# Mutations in an antibody Fv designed against a Rickettsia felis lipoyl-binding domain

Target sequence: SVKIIVPSLGESVTEATIAKWYKKEGDPVKTDELLLEIETEKVTLEVNAPCDGTIGKISKTDGANVAVGEEIGEIN

Starting Fv: VH: EVQLVESGGGLVQPGGSLRLSCAASGFSVLDYALHWVRQAPGKGLEWVAYINARQHVRSYADSVKGRFTISADTSKNTAYLQMNSLRAEDTAVYYCARDLWMSKSAGDRHYWGQGTLVTVSS VL: DIQMTQSPSSLSASVGDRVTITCRASQSVDDYLAWYQQKPGKAPKLLIYSASSLYSGVPSRFSGSGSGTDFTLTISSLQPEDFATYYCQQYYYLPLTFGQGTKVEIK

Here is the predicted structure of the unmutated complex.
Amino acid sequence: SVKIIVPSLGESVTEATIAKWYKKEGDPVKTDELLLEIETEKVTLEVNAPCDGTIGKISKTDGANVAVGEEIGEIN
Amino acid sequence: EVQLVESGGGLVQPGGSLRLSCAASGFSVLDYALHWVRQAPGKGLEWVAYINARQHVRSYADSVKGRFTISADTSKNTAYLQMNSLRAEDTAVYYCARDLWMSKSAGDRHYWGQGTLVTVSS
Amino acid sequence: DIQMTQSPSSLSASVGDRVTITCRASQSVDDYLAWYQQKPGKAPKLLIYSASSLYSGVPSRFSGSGSGTDFTLTISSLQPEDFATYYCQQYYYLPLTFGQGTKVEIK
Repeated sequence: SVKIIVPSLGESVTEATIAKWYKKEGDPVKTDELLLEIETEKVTLEVNAPCDGTIGKISKTDGANVAVGEEIGEIN
Repeated sequence: EVQLVESGGGLVQPGGSLRLSCAASGFSVLDYALHWVRQAPGKGLEWVAYINARQHVRSYADSVKGRFTISADTSKNTAYLQMNSLRAEDTAVYYCARDLWMSKSAGDRHYWGQGTLVTVSS
Repeated sequence: DIQMTQSPSSLSASVGDRVTITCRASQSVDDYLAWYQQKPGKAPKLLIYSASSLYSGVPSRFSGSGSGTDFTLTISSLQPEDFATYYCQQYYYLPLTFGQGTKVEIK
């Protein structure tokens, strides 16, 4: 499986909040399809699928505080 | 030599669509974030969108969110701006630029394209 | 969004003059501040990054100072090629935001 990881948010930002997931466990996804939005005081980013597959376990849900590099889900 | 060449601009009616292209050479679009920045005639500069293709992240100005989509085709080393539901206020020269946000290297901000004009008019 | 306010909006100066342009951010952008020069029909050209660092190939008569919210671009001795519009730009936050520009004209 491929891990869905919180991306780099810029030099000085180490954490973010999950604003909204647009997929749920079991959903099929294609590369570049929108998965979720994350936000900080500096930016709101859309995080897209790095590959084709099926959404597996979602470890962190809407509203969760997450760190850069943290696994938040997976694609099988 | 690093180059960014925009294309796809033109005249379009309100509500219409256009797709802009930003062909990159001298570097890989996987290695540097790309931005679209626009400038309405006689006005200042307004940031529009951002893509980091390697990290699969995008971001948009509120004025275009839901209407514009930034993307990249790494096999063609090209970024795109798909513009839907165009409005008169979208009329501008659209520039493609490399790595403007929180960049550690000044060289990354040196490279702007020459721009492509989008005119949205009845 | 971070508002960037430049002053003045325009100025007239003679070759050899010292020119000072200011830029104020609505909240701190640390030192993530760039200055650009733009001539009609051309893309902006980077002059200063990180508030005070001179970009490669830019003449030493250009200098920048400041941090946080208040920034200054100085041209120590204006040359004929320096007549242009100058923009500050913060790059700490997205959306990236630019000042409204300062047009420097021949007196």

The target is the lipoyl-binding domain of the dihydrolipoyllysine-residue succinyltransferase component of the Rickettsia felis 2-oxoglutarate dehydrogenase complex. The site comprises strand residues E37 and T44 to N48, with loop residues P7 to S12, T31, D32, E41 to V43, A49 and P50. Binder residues carry the prefix VH or VL, and unprefixed residues belong to the target. Numbering is sequential along each chain and follows no antibody scheme. All structures and outcomes are computed predictions, not laboratory measurements. Each variant is made from the running best, initially the starting Fv.

1. Following VL L94G, predicted binding to the target is reduced. The CDR-L3 leucine rests against target V43 and shares a backbone hydrogen bond with K42. Glycine keeps the bond but has no side chain to cover V43, which probably accounts for the loss. The leucine stays.

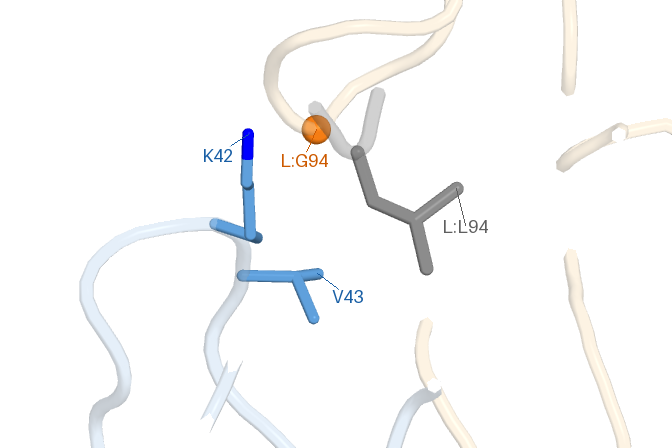
VL L94G beside target K42 and V43, with the old side chain in gray, the new in orange and target residues in blue. Here and below, any dashes link polar atoms that lie close in one sampled model; a bond that most other predictions lack is treated as absent in the text.

2. With VH S103T and VL Y93D in place, the target is predicted to be engaged less well than by the running best. In CDR-H3, serine grazes target E11, whereas threonine makes no stable contact. In CDR-L3, tyrosine lies against E41 and K42, whereas aspartate retains only K42. An acid may be unwelcome near E41, but this variant does not separate the mutations. Neither is kept.

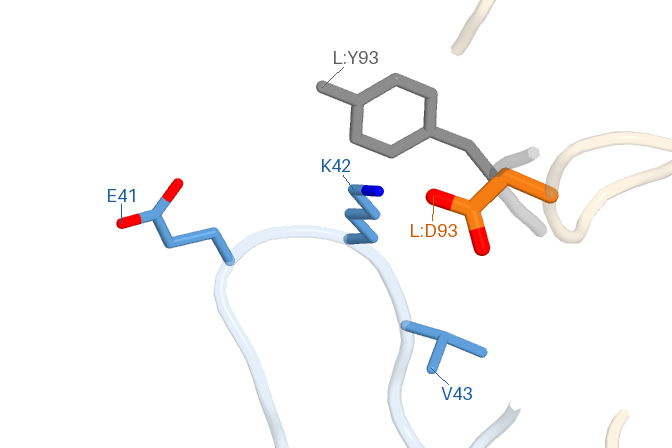
VL Y93D with target E41, K42 and V43.

3. Relative to the running best, VH H56Y with VH M102G raises predicted affinity. In CDR-H2, tyrosine gives up histidine's hydrogen bond to target D32, keeps the backbone bond to N48, and extends the packing from N48 and P50 to D32 and A49. Nearby, VH R58 gains a salt bridge to D32. In CDR-H3, methionine's packing against G10 and E11 gives way to a backbone hydrogen bond with E11, perhaps because glycine lets the main chains approach. Either mutation could be responsible, and both are carried forward.

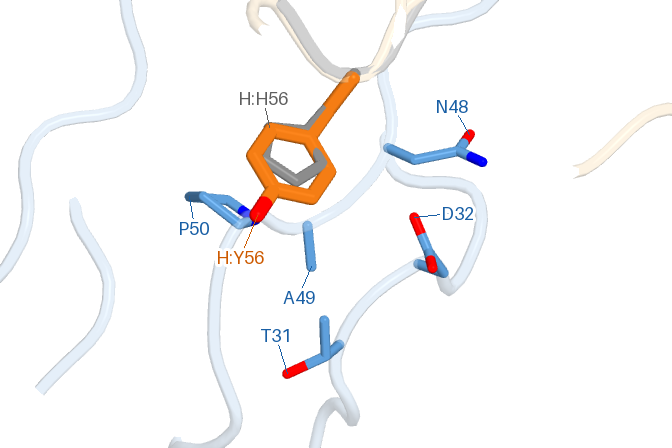
VH H56Y with target T31, D32, N48, A49 and P50.

4. Following VH N52D and VH S103T, modelled binding is enhanced. Neither asparagine nor aspartate at VH 52, in CDR-H2, touches the target consistently, and both serine and threonine at VH 103 lie against E11. The contacts do not explain the gain. Both mutations join the running best.

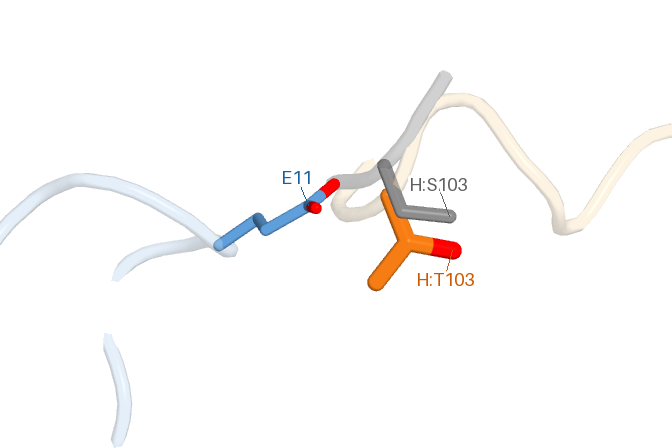
VH S103T beside target E11.

5. With VH Y56A in place, the target is expected to be held less well than by the running best. Alanine preserves the backbone bond and packing with target N48 but cannot reach D32, A49 or P50. Some reach beyond N48 appears useful, and the tyrosine is retained.

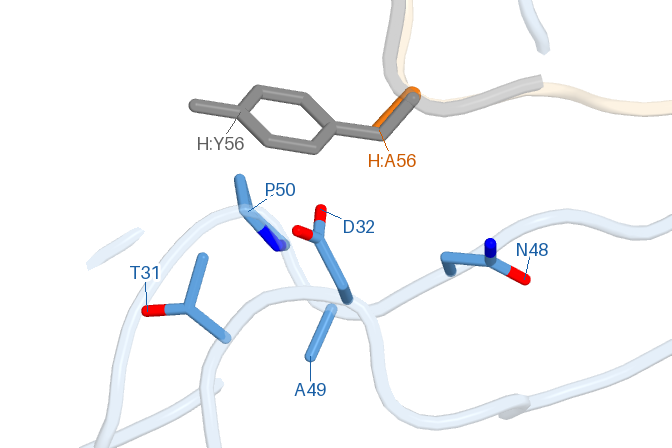
VH Y56A with target T31, D32, N48, A49 and P50.

6. Against the running best, VH L100P leaves predicted affinity about at baseline. This CDR-H3 position makes no lasting target contact as leucine or as proline, which may be why the exchange is tolerated. The mutation is not adopted.

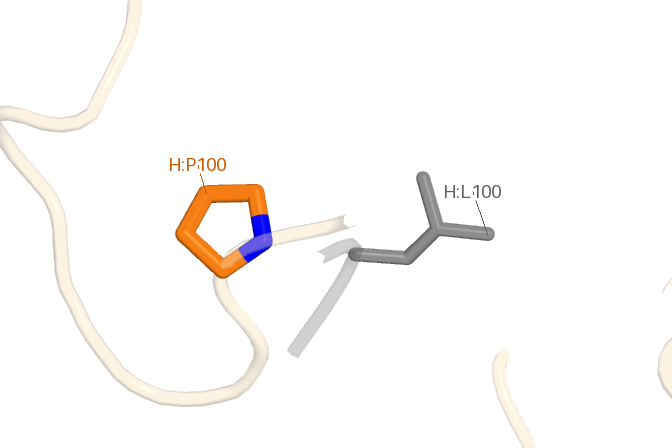
VH L100P, with no target residue near enough to draw.

7. Following VH R58E, predicted binding is sharply reduced. The CDR-H2 arginine forms a salt bridge with target D32 and leans on N48. Glutamate keeps the backbone bond to E46 and hydrogen-bonds to N48, but forfeits the salt bridge and brings a negative charge close to E46. VH Y56 also loses touch with D32. Charge reversal on this acidic surface is the likely cause, and arginine stays.

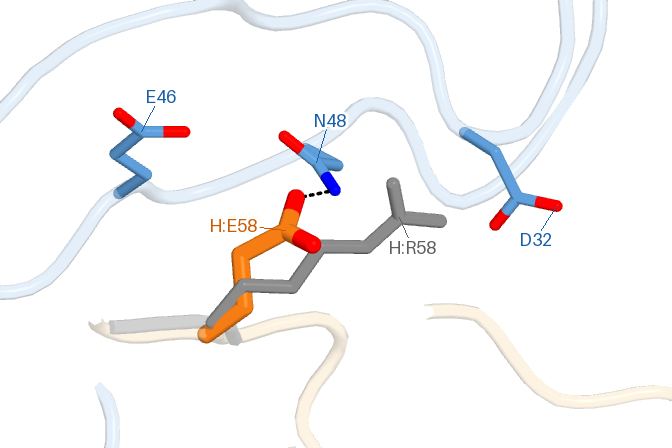
VH R58E among target D32, E46 and N48.

8. With VH K104G in place, modelled engagement is far poorer than for the running best. The backbone of this CDR-H3 lysine hydrogen-bonds to target E11. With glycine, that bond disappears, as does the one between VH G102 and E11, and CDR-H2 loses some packing on D32 and N48. Lysine may support a loop shape that presents the main chain to E11, and it is retained.

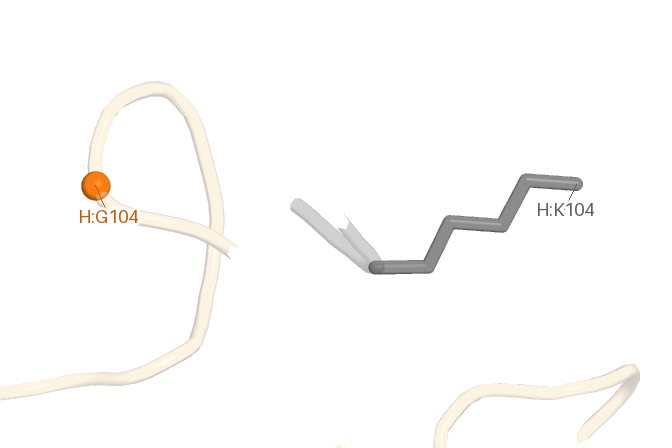
VH K104G, with the earlier binder superposed on the new pose and no target residue near enough to draw.

9. Compared with the running best, VH G102N with VL L94R greatly lowers computed affinity. Asparagine loses glycine's backbone bond to target E11, and VH K104 releases E11 too. Arginine at VL 94 reproduces leucine's contacts with K42 and V43. This pattern points toward CDR-H3, although neither mutation is tested alone. Both are discarded.

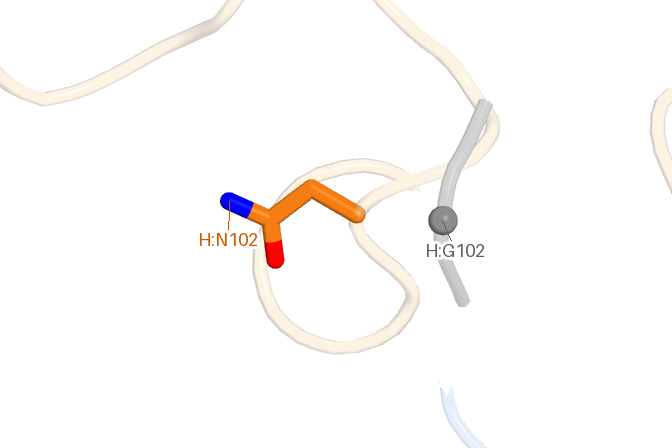
VH G102N, with the earlier binder superposed on the new pose and no target residue near enough to draw.

10. Following VH Y56S and VH T103P, predicted binding falls steeply. Serine keeps only tyrosine's contacts with target N48. Proline loses threonine's packing on E11, and the flanking VH G102 and VH K104 lose their bonds to it, possibly because proline constrains the loop. New contacts elsewhere with L9, S12 and K42 do not compensate. The cost cannot be apportioned, and neither mutation is kept.

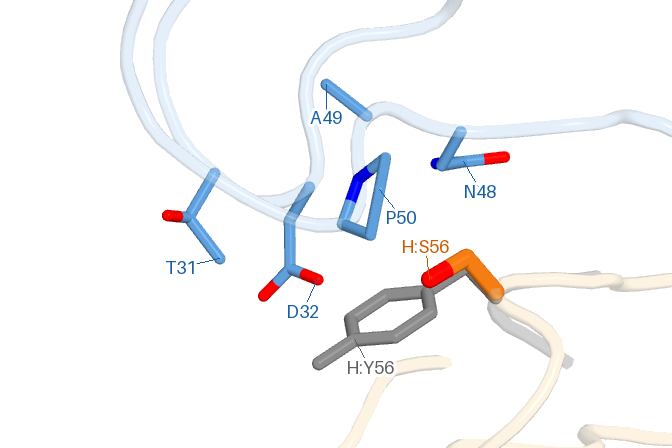
VH Y56S with target T31, D32, N48, A49 and P50.

11. With VH K104Y in place, the target is predicted to be bound less well than by the running best. As with glycine here, the backbone bonds from VH 104 and VH G102 to target E11 are lost. Bulk alone therefore seems unable to replace lysine in supporting the loop. The running best is unchanged.

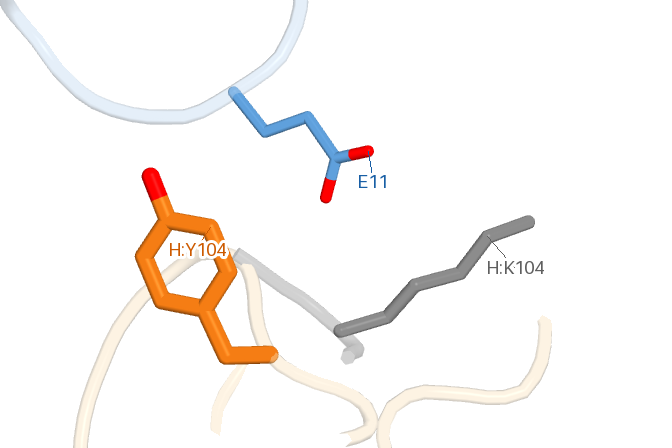
VH K104Y beside target E11.

12. With the running best as the baseline, VL Y32N lowers expected affinity. The CDR-L1 tyrosine hydrogen-bonds to target E11, while asparagine, presumably too short, makes no stable contact. VH G102 also loses E11 and VH W101 loses V43, suggesting that the tyrosine helps position CDR-H3. It is retained.

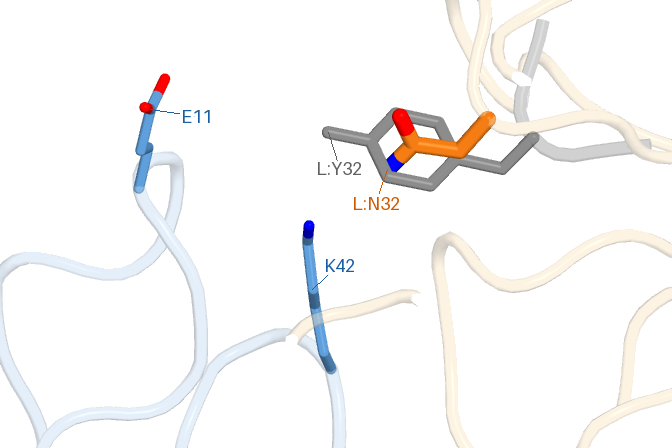
VL Y32N with target E11 and K42.

13. Following VH Q55T and VH W101Q, computed binding is greatly reduced. In the running best, VH Q55 in CDR-H2 lies over target P7 and S8 and bonds to the S8 backbone, while VH W101 in CDR-H3 covers L9, G10 and V43. The variant cannot be placed reliably on the target, so its contacts are unknown. Removing a large ring from a hydrophobic patch is plausibly costly, but either mutation may contribute. Both are dropped.

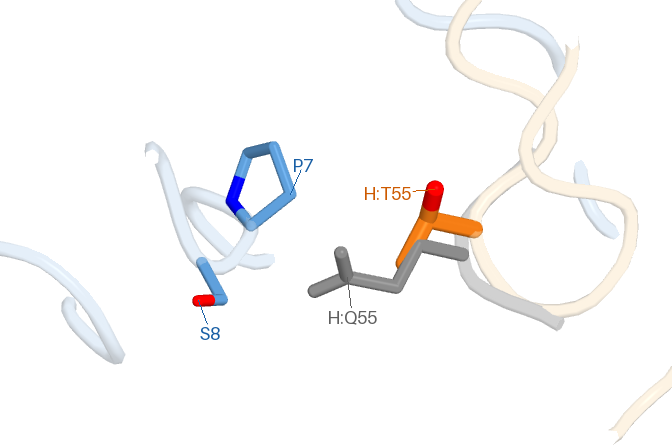
VH Q55T with target P7 and S8, the variant superposed on the earlier design's pose.

14. With VL Y92D in place, the target is predicted to be engaged better than by the running best. The CDR-L3 tyrosine simply rests against target K42. Aspartate keeps that contact and adds a salt bridge to K42 and a hydrogen bond to S12, which VL Y32 now touches as well. These gains probably outweigh the packing lost by VH R58 on N48 and by VL Y93 on E41. The mutation is carried forward.

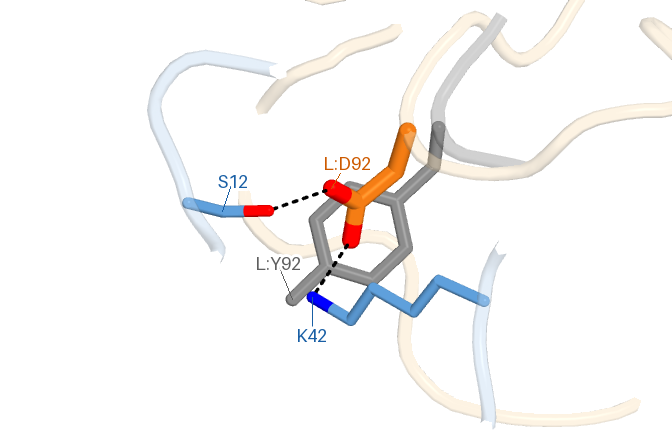
VL Y92D with target S12 and K42.

15. Relative to the running best, VL Y93D lowers modelled affinity. Aspartate touches target K42 as tyrosine does, but forms no salt bridge, and both VL D92 and VL Y32 lose S12. A second adjacent acid may unsettle the loop. The result agrees with variant 2, which includes the same mutation, and tyrosine stays.

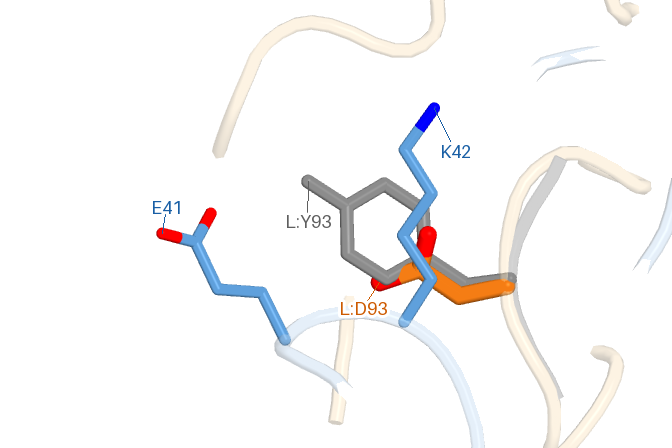
VL Y93D with target E41 and K42.

16. Following VL Y93P and VL L94F, predicted binding is much weaker. Proline still touches target K42, and phenylalanine reaches L45 as well as V43, but the backbone bond from VL 94 to K42 is gone. VH W101 also loses V43, and VL Y32 loses S12. A distorted CDR-L3 main chain is a plausible cause, arising from either mutation. Neither is kept.

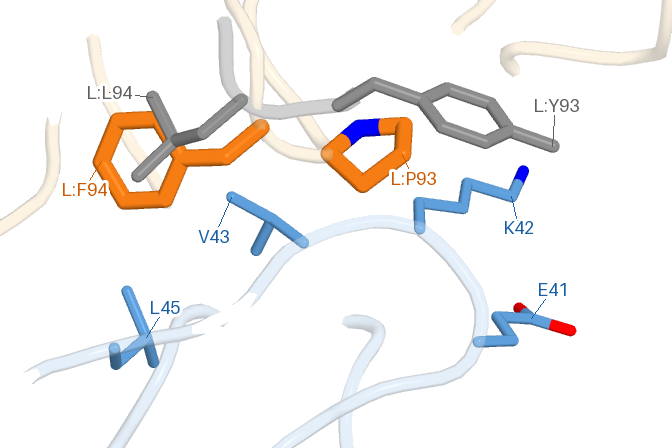
VL Y93P and VL L94F with target E41, K42, V43 and L45.

17. With VH K104T and VL D92W in place, expected engagement is far worse than for the running best. Threonine only brushes target E11, without lysine's backbone bond. Tryptophan lies against K42 but lacks aspartate's salt bridge and its hydrogen bond to S12. VH W101 also comes away from L9 and G10. Both mutations remove polar contacts, so both may contribute, and the pair is discarded.

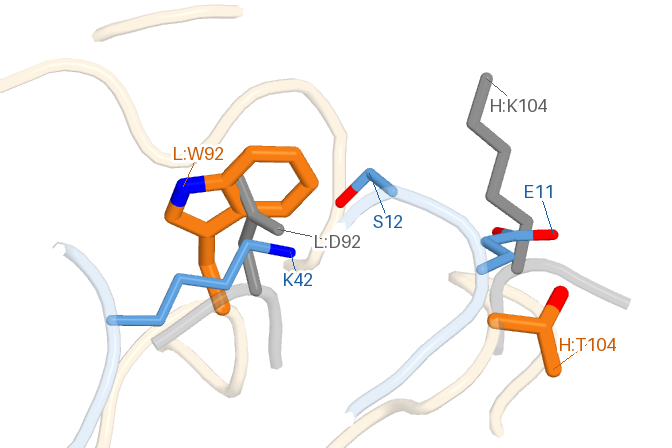
VH K104T and VL D92W with target E11, S12 and K42.

18. Against the running best, VH Y56N keeps predicted affinity about level. Asparagine retains the backbone bond to target N48 and the packing on P50, while giving up tyrosine's other packing. Meanwhile, VH V57 gains contact with V47 and VH R58 with N48. Since alanine misses P50 and fares worse, reaching P50 may matter more than having a ring. The mutation is not adopted.

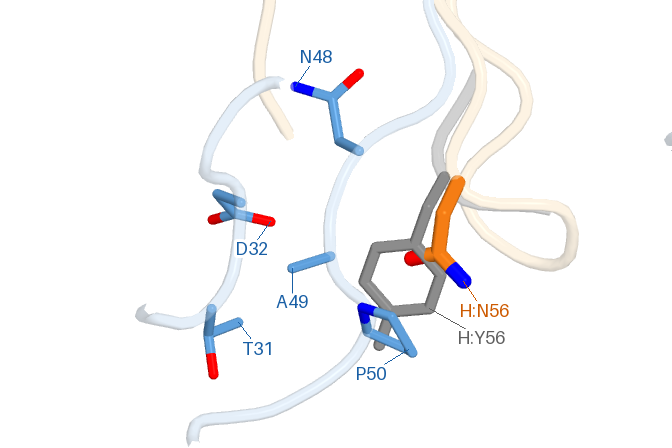
VH Y56N with target T31, D32, N48, A49 and P50.

The best design overall is variant 14, carrying VH N52D, VH H56Y, VH M102G, VH S103T and VL Y92D. It is predicted to bind far better than the starting Fv, and its interface is modelled with confidence.

Final Fv: VH: EVQLVESGGGLVQPGGSLRLSCAASGFSVLDYALHWVRQAPGKGLEWVAYIDARQYVRSYADSVKGRFTISADTSKNTAYLQMNSLRAEDTAVYYCARDLWGTKSAGDRHYWGQGTLVTVSS VL: DIQMTQSPSSLSASVGDRVTITCRASQSVDDYLAWYQQKPGKAPKLLIYSASSLYSGVPSRFSGSGSGTDFTLTISSLQPEDFATYYCQQYDYLPLTFGQGTKVEIK

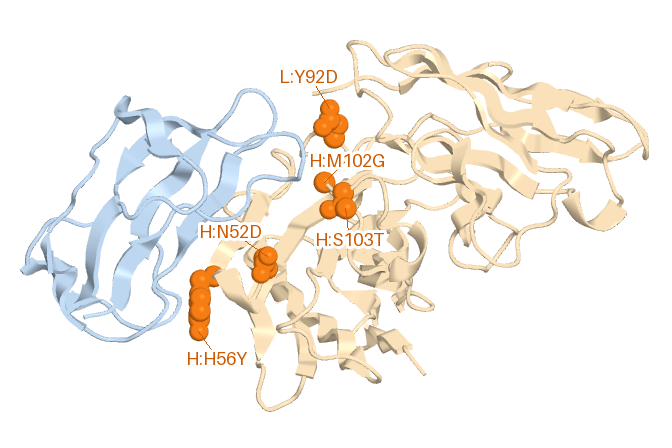
The final complex, with the target in pale blue, the binder in pale orange and side chains that differ from the start as orange spheres.

Along the target strand from T44 to N48, the predictions favor a CDR-H2 that pairs through the backbone of VH 56 and VH 58. They prefer a side chain at VH 56 that reaches P50, such as tyrosine or asparagine, and arginine at VH 58 opposite D32. VH K65 offers another positive charge to E37, although it is never varied. VH Q55 covers P7 and S8, and VH W101 covers L9, G10 and V43, but their contributions are tested only together.

Around target E11, the predictions favor glycine at VH 102 and lysine at VH 104, both bonding through their backbones, with tyrosine at VL 32. Around K42 and V43, they favor aspartate at VL 92, tyrosine at VL 93 and leucine at VL 94. They disfavor an acid at VH 58 or VL 93, the smallest side chains at VH 56 or VL 94, and loop changes that break the backbone hydrogen bonds to E11 or K42.